# Mutating a minibinder against a Sphingomonas DUF3617 domain-containing protein

Target sequence: MMMRRCAAAAALCLSLAACGSKPTVDETNASVEDVSQAVREASGEEGLLRPGKWQSSVTIEKMSVPGMPPEAAERMQSAMQQPRTAEACLTEEQAKEPGANFFAGNDNCRYDHFRMKGGKIDAQMRCASGAATQVMKMAGTYSSTSYDMRMESDTTGGEAGQAMTMTMRVESRRTGDCDEKAS

Starting binder: MAFIFAYAFLFWQLPRLLIAFFKGGNKGAFKKFKKKRKKFKNDEAYDLLEDFAEEIEEVLKEYSDE

Predicted starting complex, target first:
């Protein structure tokens, strides 16, 4: 009588509890349009960020420009590292928009990868623009009411083959409903 | 997700402004950045990144003038 095997198999079928959980995106070597469509599908009808008033803090944490004199580089770094804040209303319509298509149409851009799962985003995109090549990385976390993203841009080529690196961090959270001023 | 990608797209523009400045001394590049507002529905993010662009321009002007 093999009753124990049937019971164990049924218990392992509880892996069904993982079905339909968090939205995921896992694209490699993908067009901007493909990633935009994948994000739209993962967002569903309501979107991943809750509509409302959001407050953001933005910092350029690092800026390296080849050939800049040390004094100017220090001034640039010090000025850029000062956090700046902004407040914005995320409407229900905006919450449904994928946004990843902002990069479409202007540059020859392609994602090396775009991964979104478990409330985490990890992406790398490269674009050719004129004589320069720019690689952008984005990594961070999000929930329906907050996100914390770090973006790194490495730019190479162009005239004289200069290389530039910039890093930006955005910390944002929903603080309440939008103000009525918009009408 | 539009808010997250709006910041990414605007941040994307800053290195390109620097390249345009160094490539040909394009003194209008930062003004053009300020005028690209019509693609975005997050004016606050644009204003914030514009503030960074203005400070970058200030430092570069001091460097290039000297």
């Amino acid at each position: 009588m093999m009753m124990r095997r049937c019971a164990a198999a049924a218990a392992l079928c509880l892996s069904l509890a993982a079905c339909g959980s968090k939205p995921t995106v896992d694209e490699t070597n993908a067009s901007v349009e493909d990633v935009s469509q994948a994000v739209r599908e993962a967002s569903g009808e309501e979107g991943l960020l809750r509509p409302g008033k959001w407050q953001s803090s933005v910092t350029i944490e690092k800026m390296s420009v080849p050939g800049m004199p040390p004094e100017a580089a220090e001034r640039m770094q010090s000025a850029m590292q000062q956090p700046r804040t902004a407040e914005a209303c995320l409407t229900e319509e905006q919450a449904k928009e994928p946004g990843a298509n902002f990069f479409a149409g202007n540059d020859n851009c392609r994602y090396d990868h775009f991964r979104m799962k478990g409330g985490k985003i990890d992406a790398q995109m490269r674009c050719a623009s004129g004589a320069a090549t720019q690689v952008m990385k984005m990594a961070g976390t999000y929930s329906s009411t907050s996100y914390d993203m770090r973006m790194e841009s490495d730019t190479t080529g162009g005239e004289a083959g200069q290389a530039m690196t910039m890093t930006m961090r955005v910390e944002s959270r929903r603080t309440g409903d939008c103000d009525e001023k918009a009408s | 997700m539009a808010f997250i990608f709006a910041y990414a797209f605007l941040f994307w523009q800053l290195p390109r402004l620097l390249i345009a400045f160094f490539k040909g001394g394009n003194k209008g590049a930062f003004k053009k950045f300020k005028k690209k507002r019509k693609k975005f529905k997050n004016d606050e993010a644009y204003d914030l990144l514009e503030d960074f662009a203005e400070e970058i321009e200030e430092v570069l002007k001091e460097y290039s003038d000297e």

All structures and outcomes here are a model's predictions, unverified by experiment.

## Candidate 1: alanine 6 to methionine, lysine 41 to leucine

Ala6, in the binder's first helix, touches target Phe102. Binder loop residue Lys41 hydrogen-bonds to the target's Gln94 and pairs with its Glu97. Could these mutations weaken the interaction?

Result: Unlikely; predicted binding stays similar. Both new residues contact Phe102, perhaps offsetting the lost polar bonds. The starting design remains the baseline.

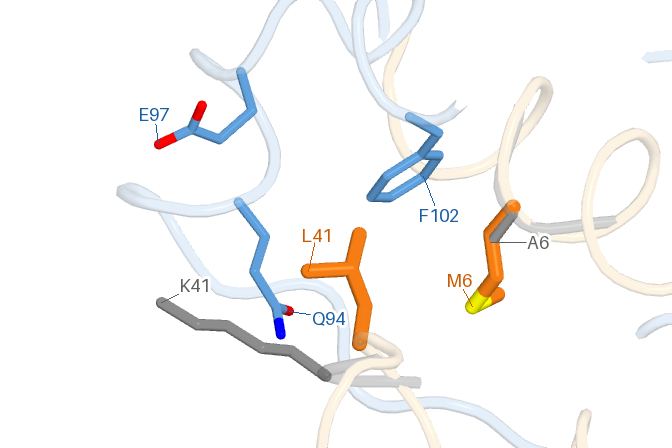
Binder positions 6 and 41 near Gln94, Glu97 and Phe102, with old side chains gray, new ones orange and target residues blue. Throughout, dashed lines are the polar contacts of just the one model drawn; only those that persist from model to model count as bonds in the text.

## Candidate 2: phenylalanine 3 to leucine

The binder's Phe3 lies against target Trp54, Ala88, Cys89, Leu90 and Tyr147. True or false: leucine strengthens binding.

Result: False; predicted binding is essentially unchanged, and the baseline stays. Leucine retains only Trp54 and Tyr147, suggesting the ring is dispensable.

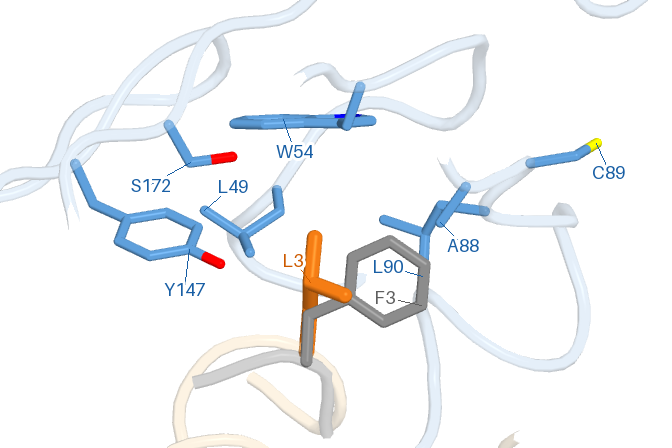
Phenylalanine 3 to leucine, near target Trp54 and Tyr147.

## Candidate 3: glutamate 44 to aspartate, phenylalanine 52 to arginine

In the binder's third helix, Glu44 touches target Glu87 and Ala88, while Phe52 covers target Val58, Thr59, Ile60, Met80 and Arg84. Does binding survive intact?

Result: No, it is predicted to weaken, and both mutations are dropped. Asp44 keeps its contacts. Arg52 gains backbone hydrogen bonds but loses Val58 and Thr59, and its positive charge may repel Arg84.

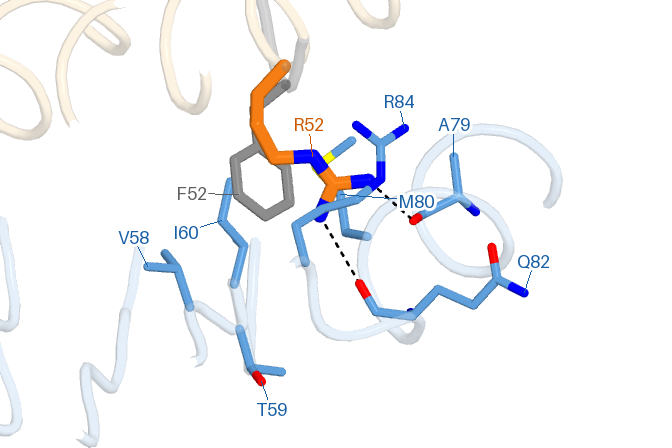
Phenylalanine 52 to arginine, near target Val58 and Arg84.

## Candidate 4: tryptophan 12 to serine

Binder Trp12, in the first helix, contacts target Phe103, Cys127, Gln134 and Met136. Does serine disrupt association?

Result: No, modelled association improves, making this the baseline. Serine keeps Met136 and a backbone hydrogen bond to Gln134, while binder Pro15, Arg16 and Ile19 gain contacts. Removing the bulky ring may let the helix settle.

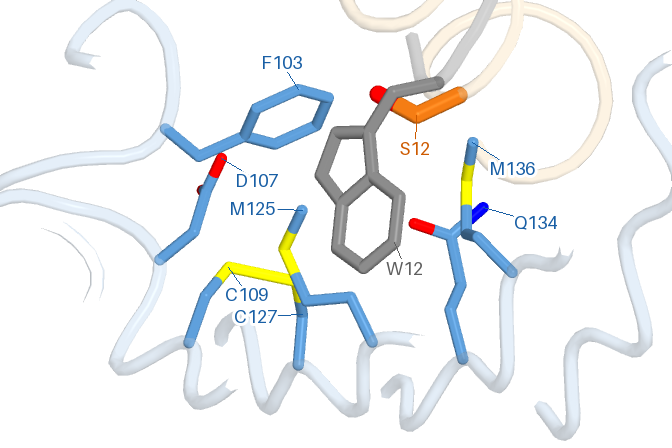
Tryptophan 12 to serine, near target Gln134 and Met136.

## Candidate 5: leucine 18 to glutamate

Further along that helix, Leu18 meets target Met63 and Met164. Could glutamate weaken the interaction?

Result: Yes, predicted binding falls sharply, and the mutation is discarded. Glu18 trades Met63 for target Val65, probably stranding a charge among nonpolar side chains.

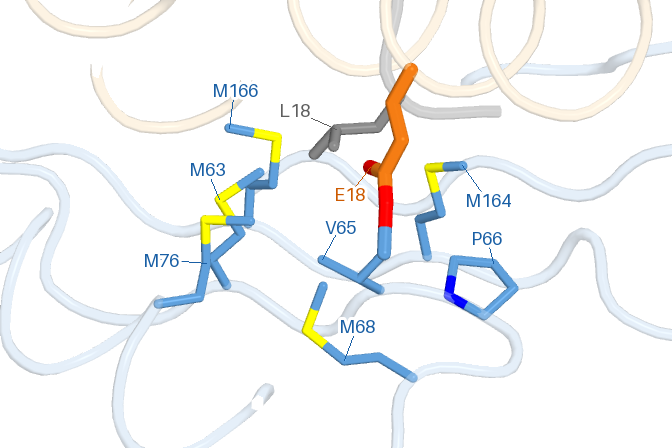
Leucine 18 to glutamate, near target Met63, Val65 and Met164.

## Candidate 6: phenylalanine 5 to leucine, glutamate 44 to alanine

Binder Phe5 touches target Gly99, Ala100, Phe102 and Phe114; binder Glu44 adjoins target Glu87 and Ala88. True or false: these mutations strengthen binding.

Result: False; computed binding is about the same, so the baseline holds. Leu5 contacts target Gly99 and Met138, and Ala44 target Ala86. Neither original side chain seems essential.

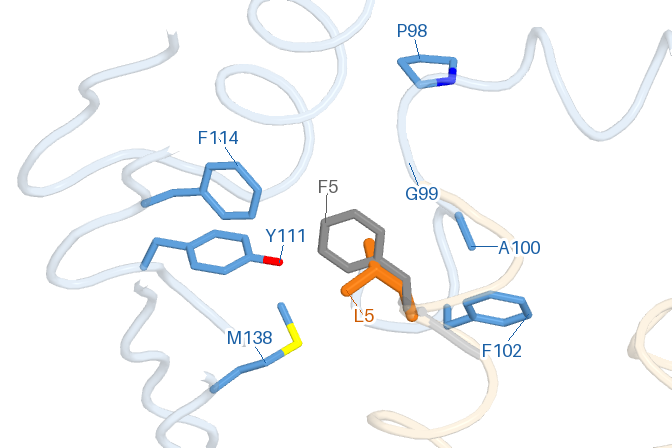
Phenylalanine 5 to leucine, near target Gly99 and Met138.

## Candidate 7: phenylalanine 11 to isoleucine, serine 12 to lysine

Binder Phe11 rests on target strand residues 151–153 and 166–168, and binder Ser12 meets target Gln134 and Met136. Does binding survive intact?

Result: Yes, it is predicted to hold without improving, so neither is kept. Isoleucine covers the same strands. Lysine, perhaps flexible enough to avoid crowding, adds a salt bridge to target Asp107.

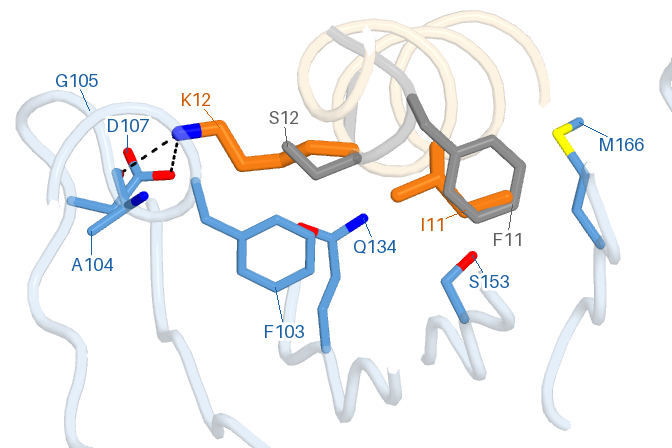
Phenylalanine 11 to isoleucine and serine 12 to lysine, near target Asp107 and Met166.

## Candidate 8: phenylalanine 22 to glutamate

Phe22, late in the binder's first helix, touches Val65 in a target loop. Does glutamate disrupt association?

Result: No, modelled association is unaffected, and the baseline stays. Glu22 loses Val65 and approaches the like-charged target Glu159, so this position probably contributes little.

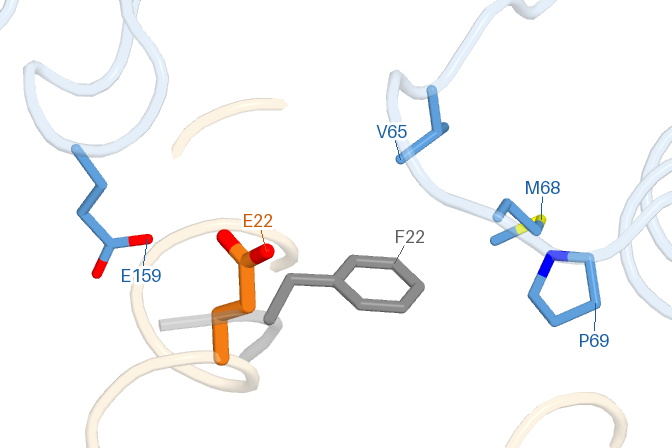
Phenylalanine 22 to glutamate, near target Val65 and Glu159.

## Candidate 9: phenylalanine 9 to histidine, leucine 14 to aspartate, glutamate 44 to tyrosine

Binder Phe9 contacts target Phe102 and Phe103, binder Leu14 target Met166, and binder Glu44 target Glu87 and Ala88. Could these mutations weaken the interaction?

Result: Yes, the prediction is far worse, and all are dropped. The model cannot place the binder reliably, leaving new contacts unknown. Making two hydrophobic positions polar is a plausible cause.

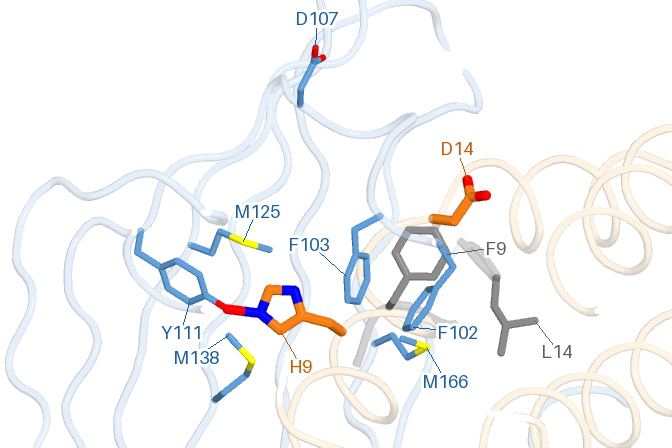
Phenylalanine 9 to histidine and leucine 14 to aspartate, with target Phe102, Phe103 and Met166.

## Candidate 10: tyrosine 7 to glutamate, phenylalanine 9 to leucine, phenylalanine 52 to leucine

Binder Tyr7 hydrogen-bonds to the target's Ser56 and touches its Val58 and Val170. Binder Phe9 meets target Phe102 and Phe103, and binder Phe52 the patch around target Ile60. True or false: these mutations strengthen binding.

Result: False; predicted binding is much weaker, and none is kept. Glu7 hydrogen-bonds to target Ser56 and Tyr147, but it and Leu52 both lose Val58, and Leu9 only grazes Phe102. Losing these rings together probably leaves hydrophobic surface poorly covered.

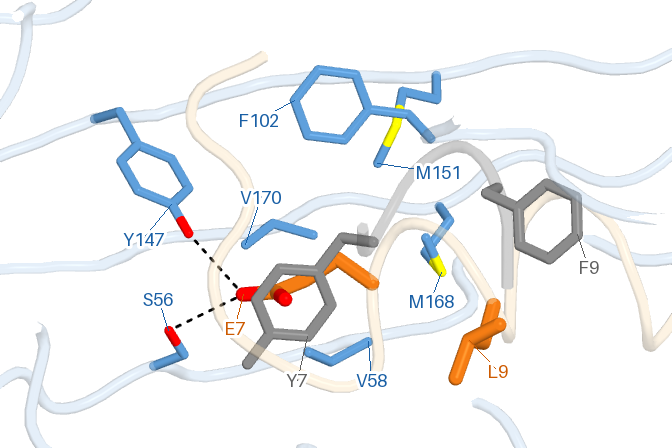
Tyrosine 7 to glutamate and phenylalanine 9 to leucine, near target Ser56, Val58 and Phe102.

## Candidate 11: isoleucine 19 to valine

The binder's Ile19 contacts target Thr155, Gly157 and Met164. Does binding survive valine intact?

Result: Yes, computed binding is similar, and the baseline stands. Valine only brushes these residues, suggesting a snug fit is unnecessary here.

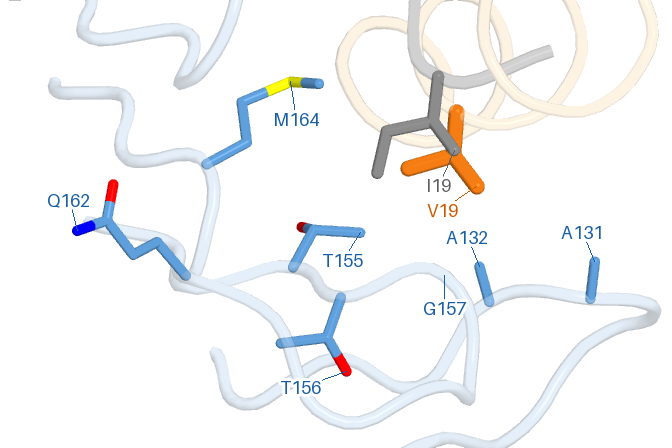
Isoleucine 19 to valine, near target Thr155, Gly157 and Met164.

## Candidate 12: phenylalanine 5 to leucine, phenylalanine 9 to tyrosine

Both binder rings touch target Phe102; Phe5 also reaches target Gly99, Ala100 and Phe114, and Phe9 target Phe103. Do these mutations disrupt association?

Result: No, predicted association improves, giving a new baseline. Leu5 keeps only Gly99, while Tyr9 preserves both aromatic contacts. Binder Tyr7 gains target Met151 and Met168, hinting at better seating, though neither mutation can be credited alone.

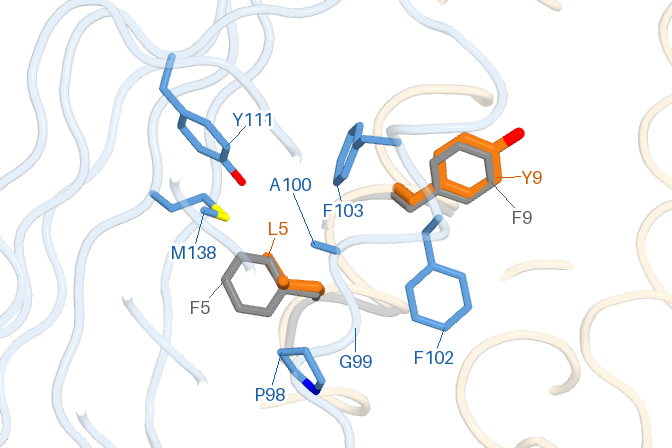
Phenylalanine 5 to leucine and phenylalanine 9 to tyrosine, near target Gly99, Phe102 and Phe103.

## Candidate 13: tyrosine 7 to histidine

Binder Tyr7 now bonds to the target's Ser56 and rests on its Val58, Met151, Met168 and Val170. Could histidine weaken the interaction?

Result: Yes, predicted binding weakens, so tyrosine stays. Histidine hydrogen-bonds to target Tyr147 but retains only Val170. Like glutamate, it seems too small and polar for this patch.

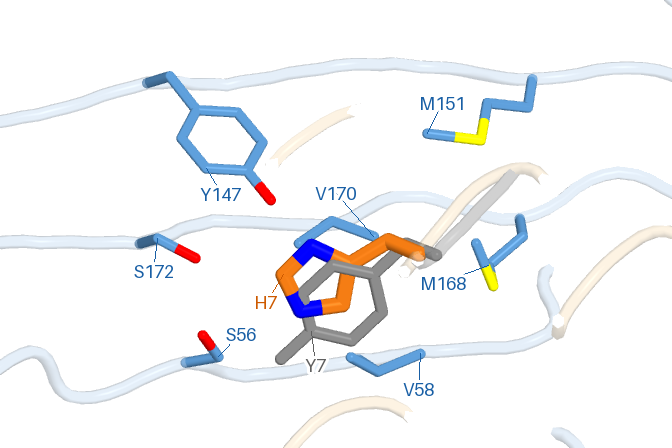
Tyrosine 7 to histidine, near target Ser56, Tyr147 and Val170.

## Candidate 14: methionine 1 to leucine, phenylalanine 11 to leucine, arginine 16 to lysine

The binder's terminal Met1 touches target Val39, Leu48, Pro98 and Met116. Binder Phe11 spans the strands around target Met151 and Met166, and binder Arg16 hydrogen-bonds to target Gln134. True or false: these mutations strengthen binding.

Result: False; modelled binding weakens, and the set is dropped. Leu1 meets only target Val39 and Phe114, Leu11 loses target Thr167, and Lys16 pairs with target Asp107. Thinner packing may be responsible.

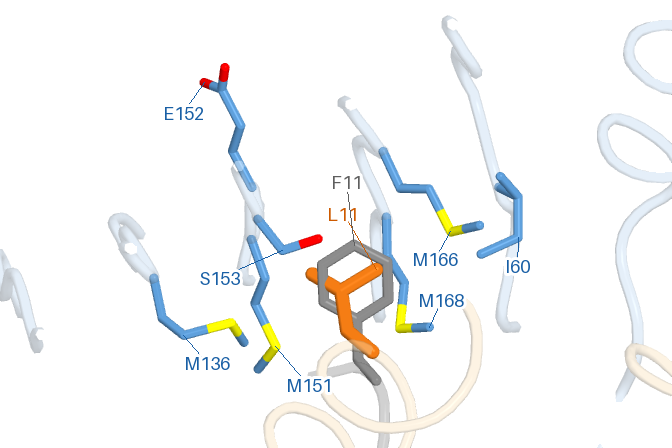
Phenylalanine 11 to leucine, near target Met151 and Met166.

## Candidate 15: isoleucine 56 to methionine

Ile56, in the binder's third helix, meets Met76 and Met80 on a target helix. Does binding survive methionine intact?

Result: Yes, predicted binding is about equal, leaving the baseline unchanged. Methionine keeps both contacts, so either hydrophobic shape seems adequate.

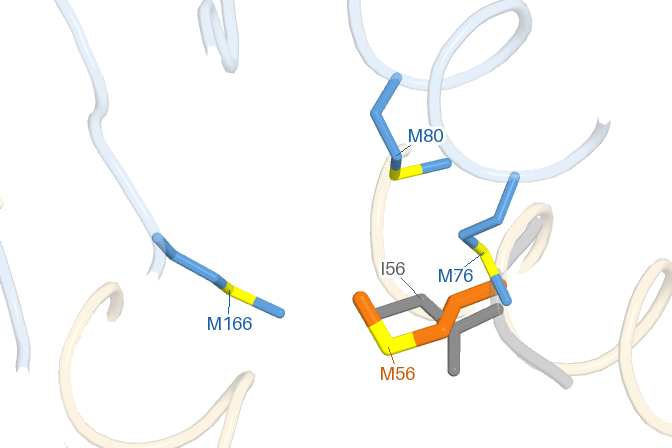
Isoleucine 56 to methionine, near target Met76 and Met80.

## Candidate 16: arginine 16 to lysine, leucine 48 to isoleucine, valine 59 to isoleucine

Binder Arg16 bonds to target Gln134. In the binder's third helix, Leu48 contacts target Val58 and residues 84–86, and Val59 target Ala72 and Met76. Do these mutations disrupt association?

Result: No, computed association improves, and this becomes the baseline. Lys16 pairs with target Asp107, Ile48 loses target Thr85, and Ile59 trades Ala72 for target Arg75. Binder Asp51 gains a salt bridge to target Arg84. Charge pairing may help, but Lys16 also appeared in the weaker candidate 14.

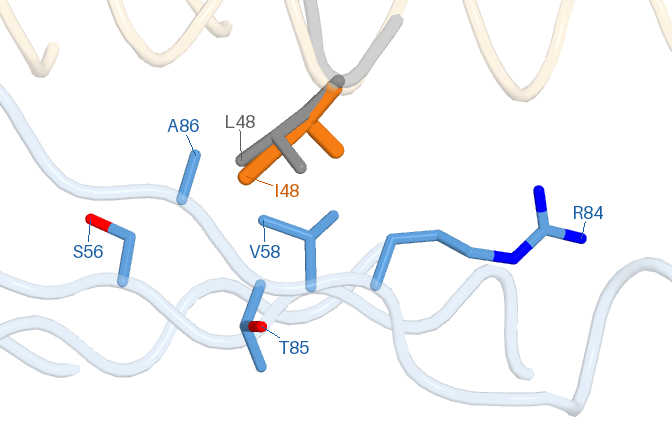
Leucine 48 to isoleucine, near target Val58, Arg84 and Ala86.

## Candidate 17: methionine 1 to leucine, phenylalanine 3 to glutamate, isoleucine 56 to methionine

Binder Met1 sits in a hydrophobic cluster including target Val39, Leu48 and Met116. Binder Phe3 touches target Ala88 and Leu90, and binder Ile56 target Met76 and Met80. Could these mutations weaken the interaction?

Result: Unlikely; predicted binding stays similar, and the baseline remains. Leu1 keeps only Val39 and Leu48, Glu3 meets target Leu49 and Leu90, and Met56 retains its partners. The binder's amino-terminal end appears tolerant.

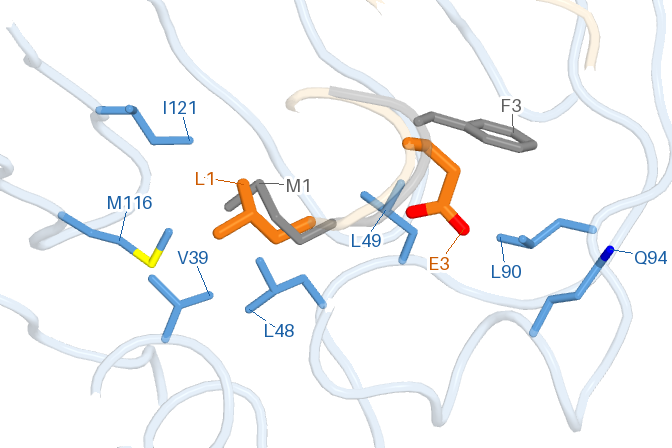
Methionine 1 to leucine and phenylalanine 3 to glutamate, near target Val39, Leu48 and Leu90.

## The final design

Candidate 16 is the best overall, with predicted binding far better than the start's. It carries Leu5, Tyr9, Ser12, Lys16, Ile48 and Ile59.

Final binder: MAFILAYAYLFSQLPKLLIAFFKGGNKGAFKKFKKKRKKFKNDEAYDILEDFAEEIEEILKEYSDE

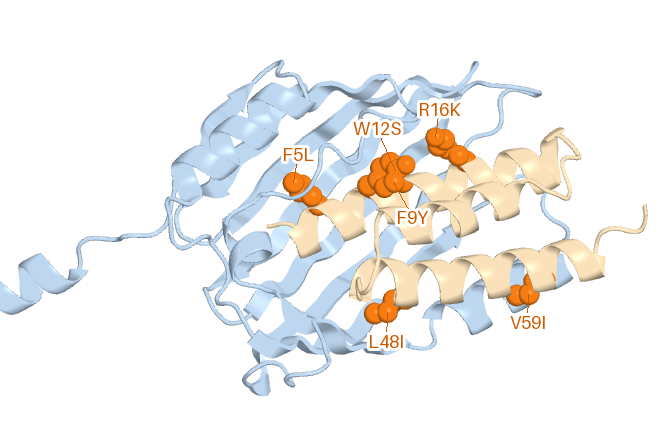
The final complex, with the target pale blue, the binder pale orange and mutated side chains as orange spheres.

## What this target wants

The predictions favor two hydrophobic helical faces against the target's methionine-rich surface. In the binder's first helix, single mutations support a large aromatic at 7, a nonpolar residue at 18 and serine over tryptophan at 12. Combined mutations suggest, less firmly, an aromatic at 9 for target Phe102 and Phe103, and hydrophobic residues at 11 and 14.

In the binder's third helix, the favored design has phenylalanine at 52 and aliphatic residues at 48, 56 and 59. Salt bridges join binder Lys16 to target Asp107, binder Asp51 and Glu55 to target Arg84, and binder Glu62 to target Arg75.

Binder positions 3, 19 and 22 appear forgiving. The predictions argue against a negative charge at 18, a smaller polar residue at 7 and, more tentatively, a positive charge at 52 or stripping several aromatic rings at once.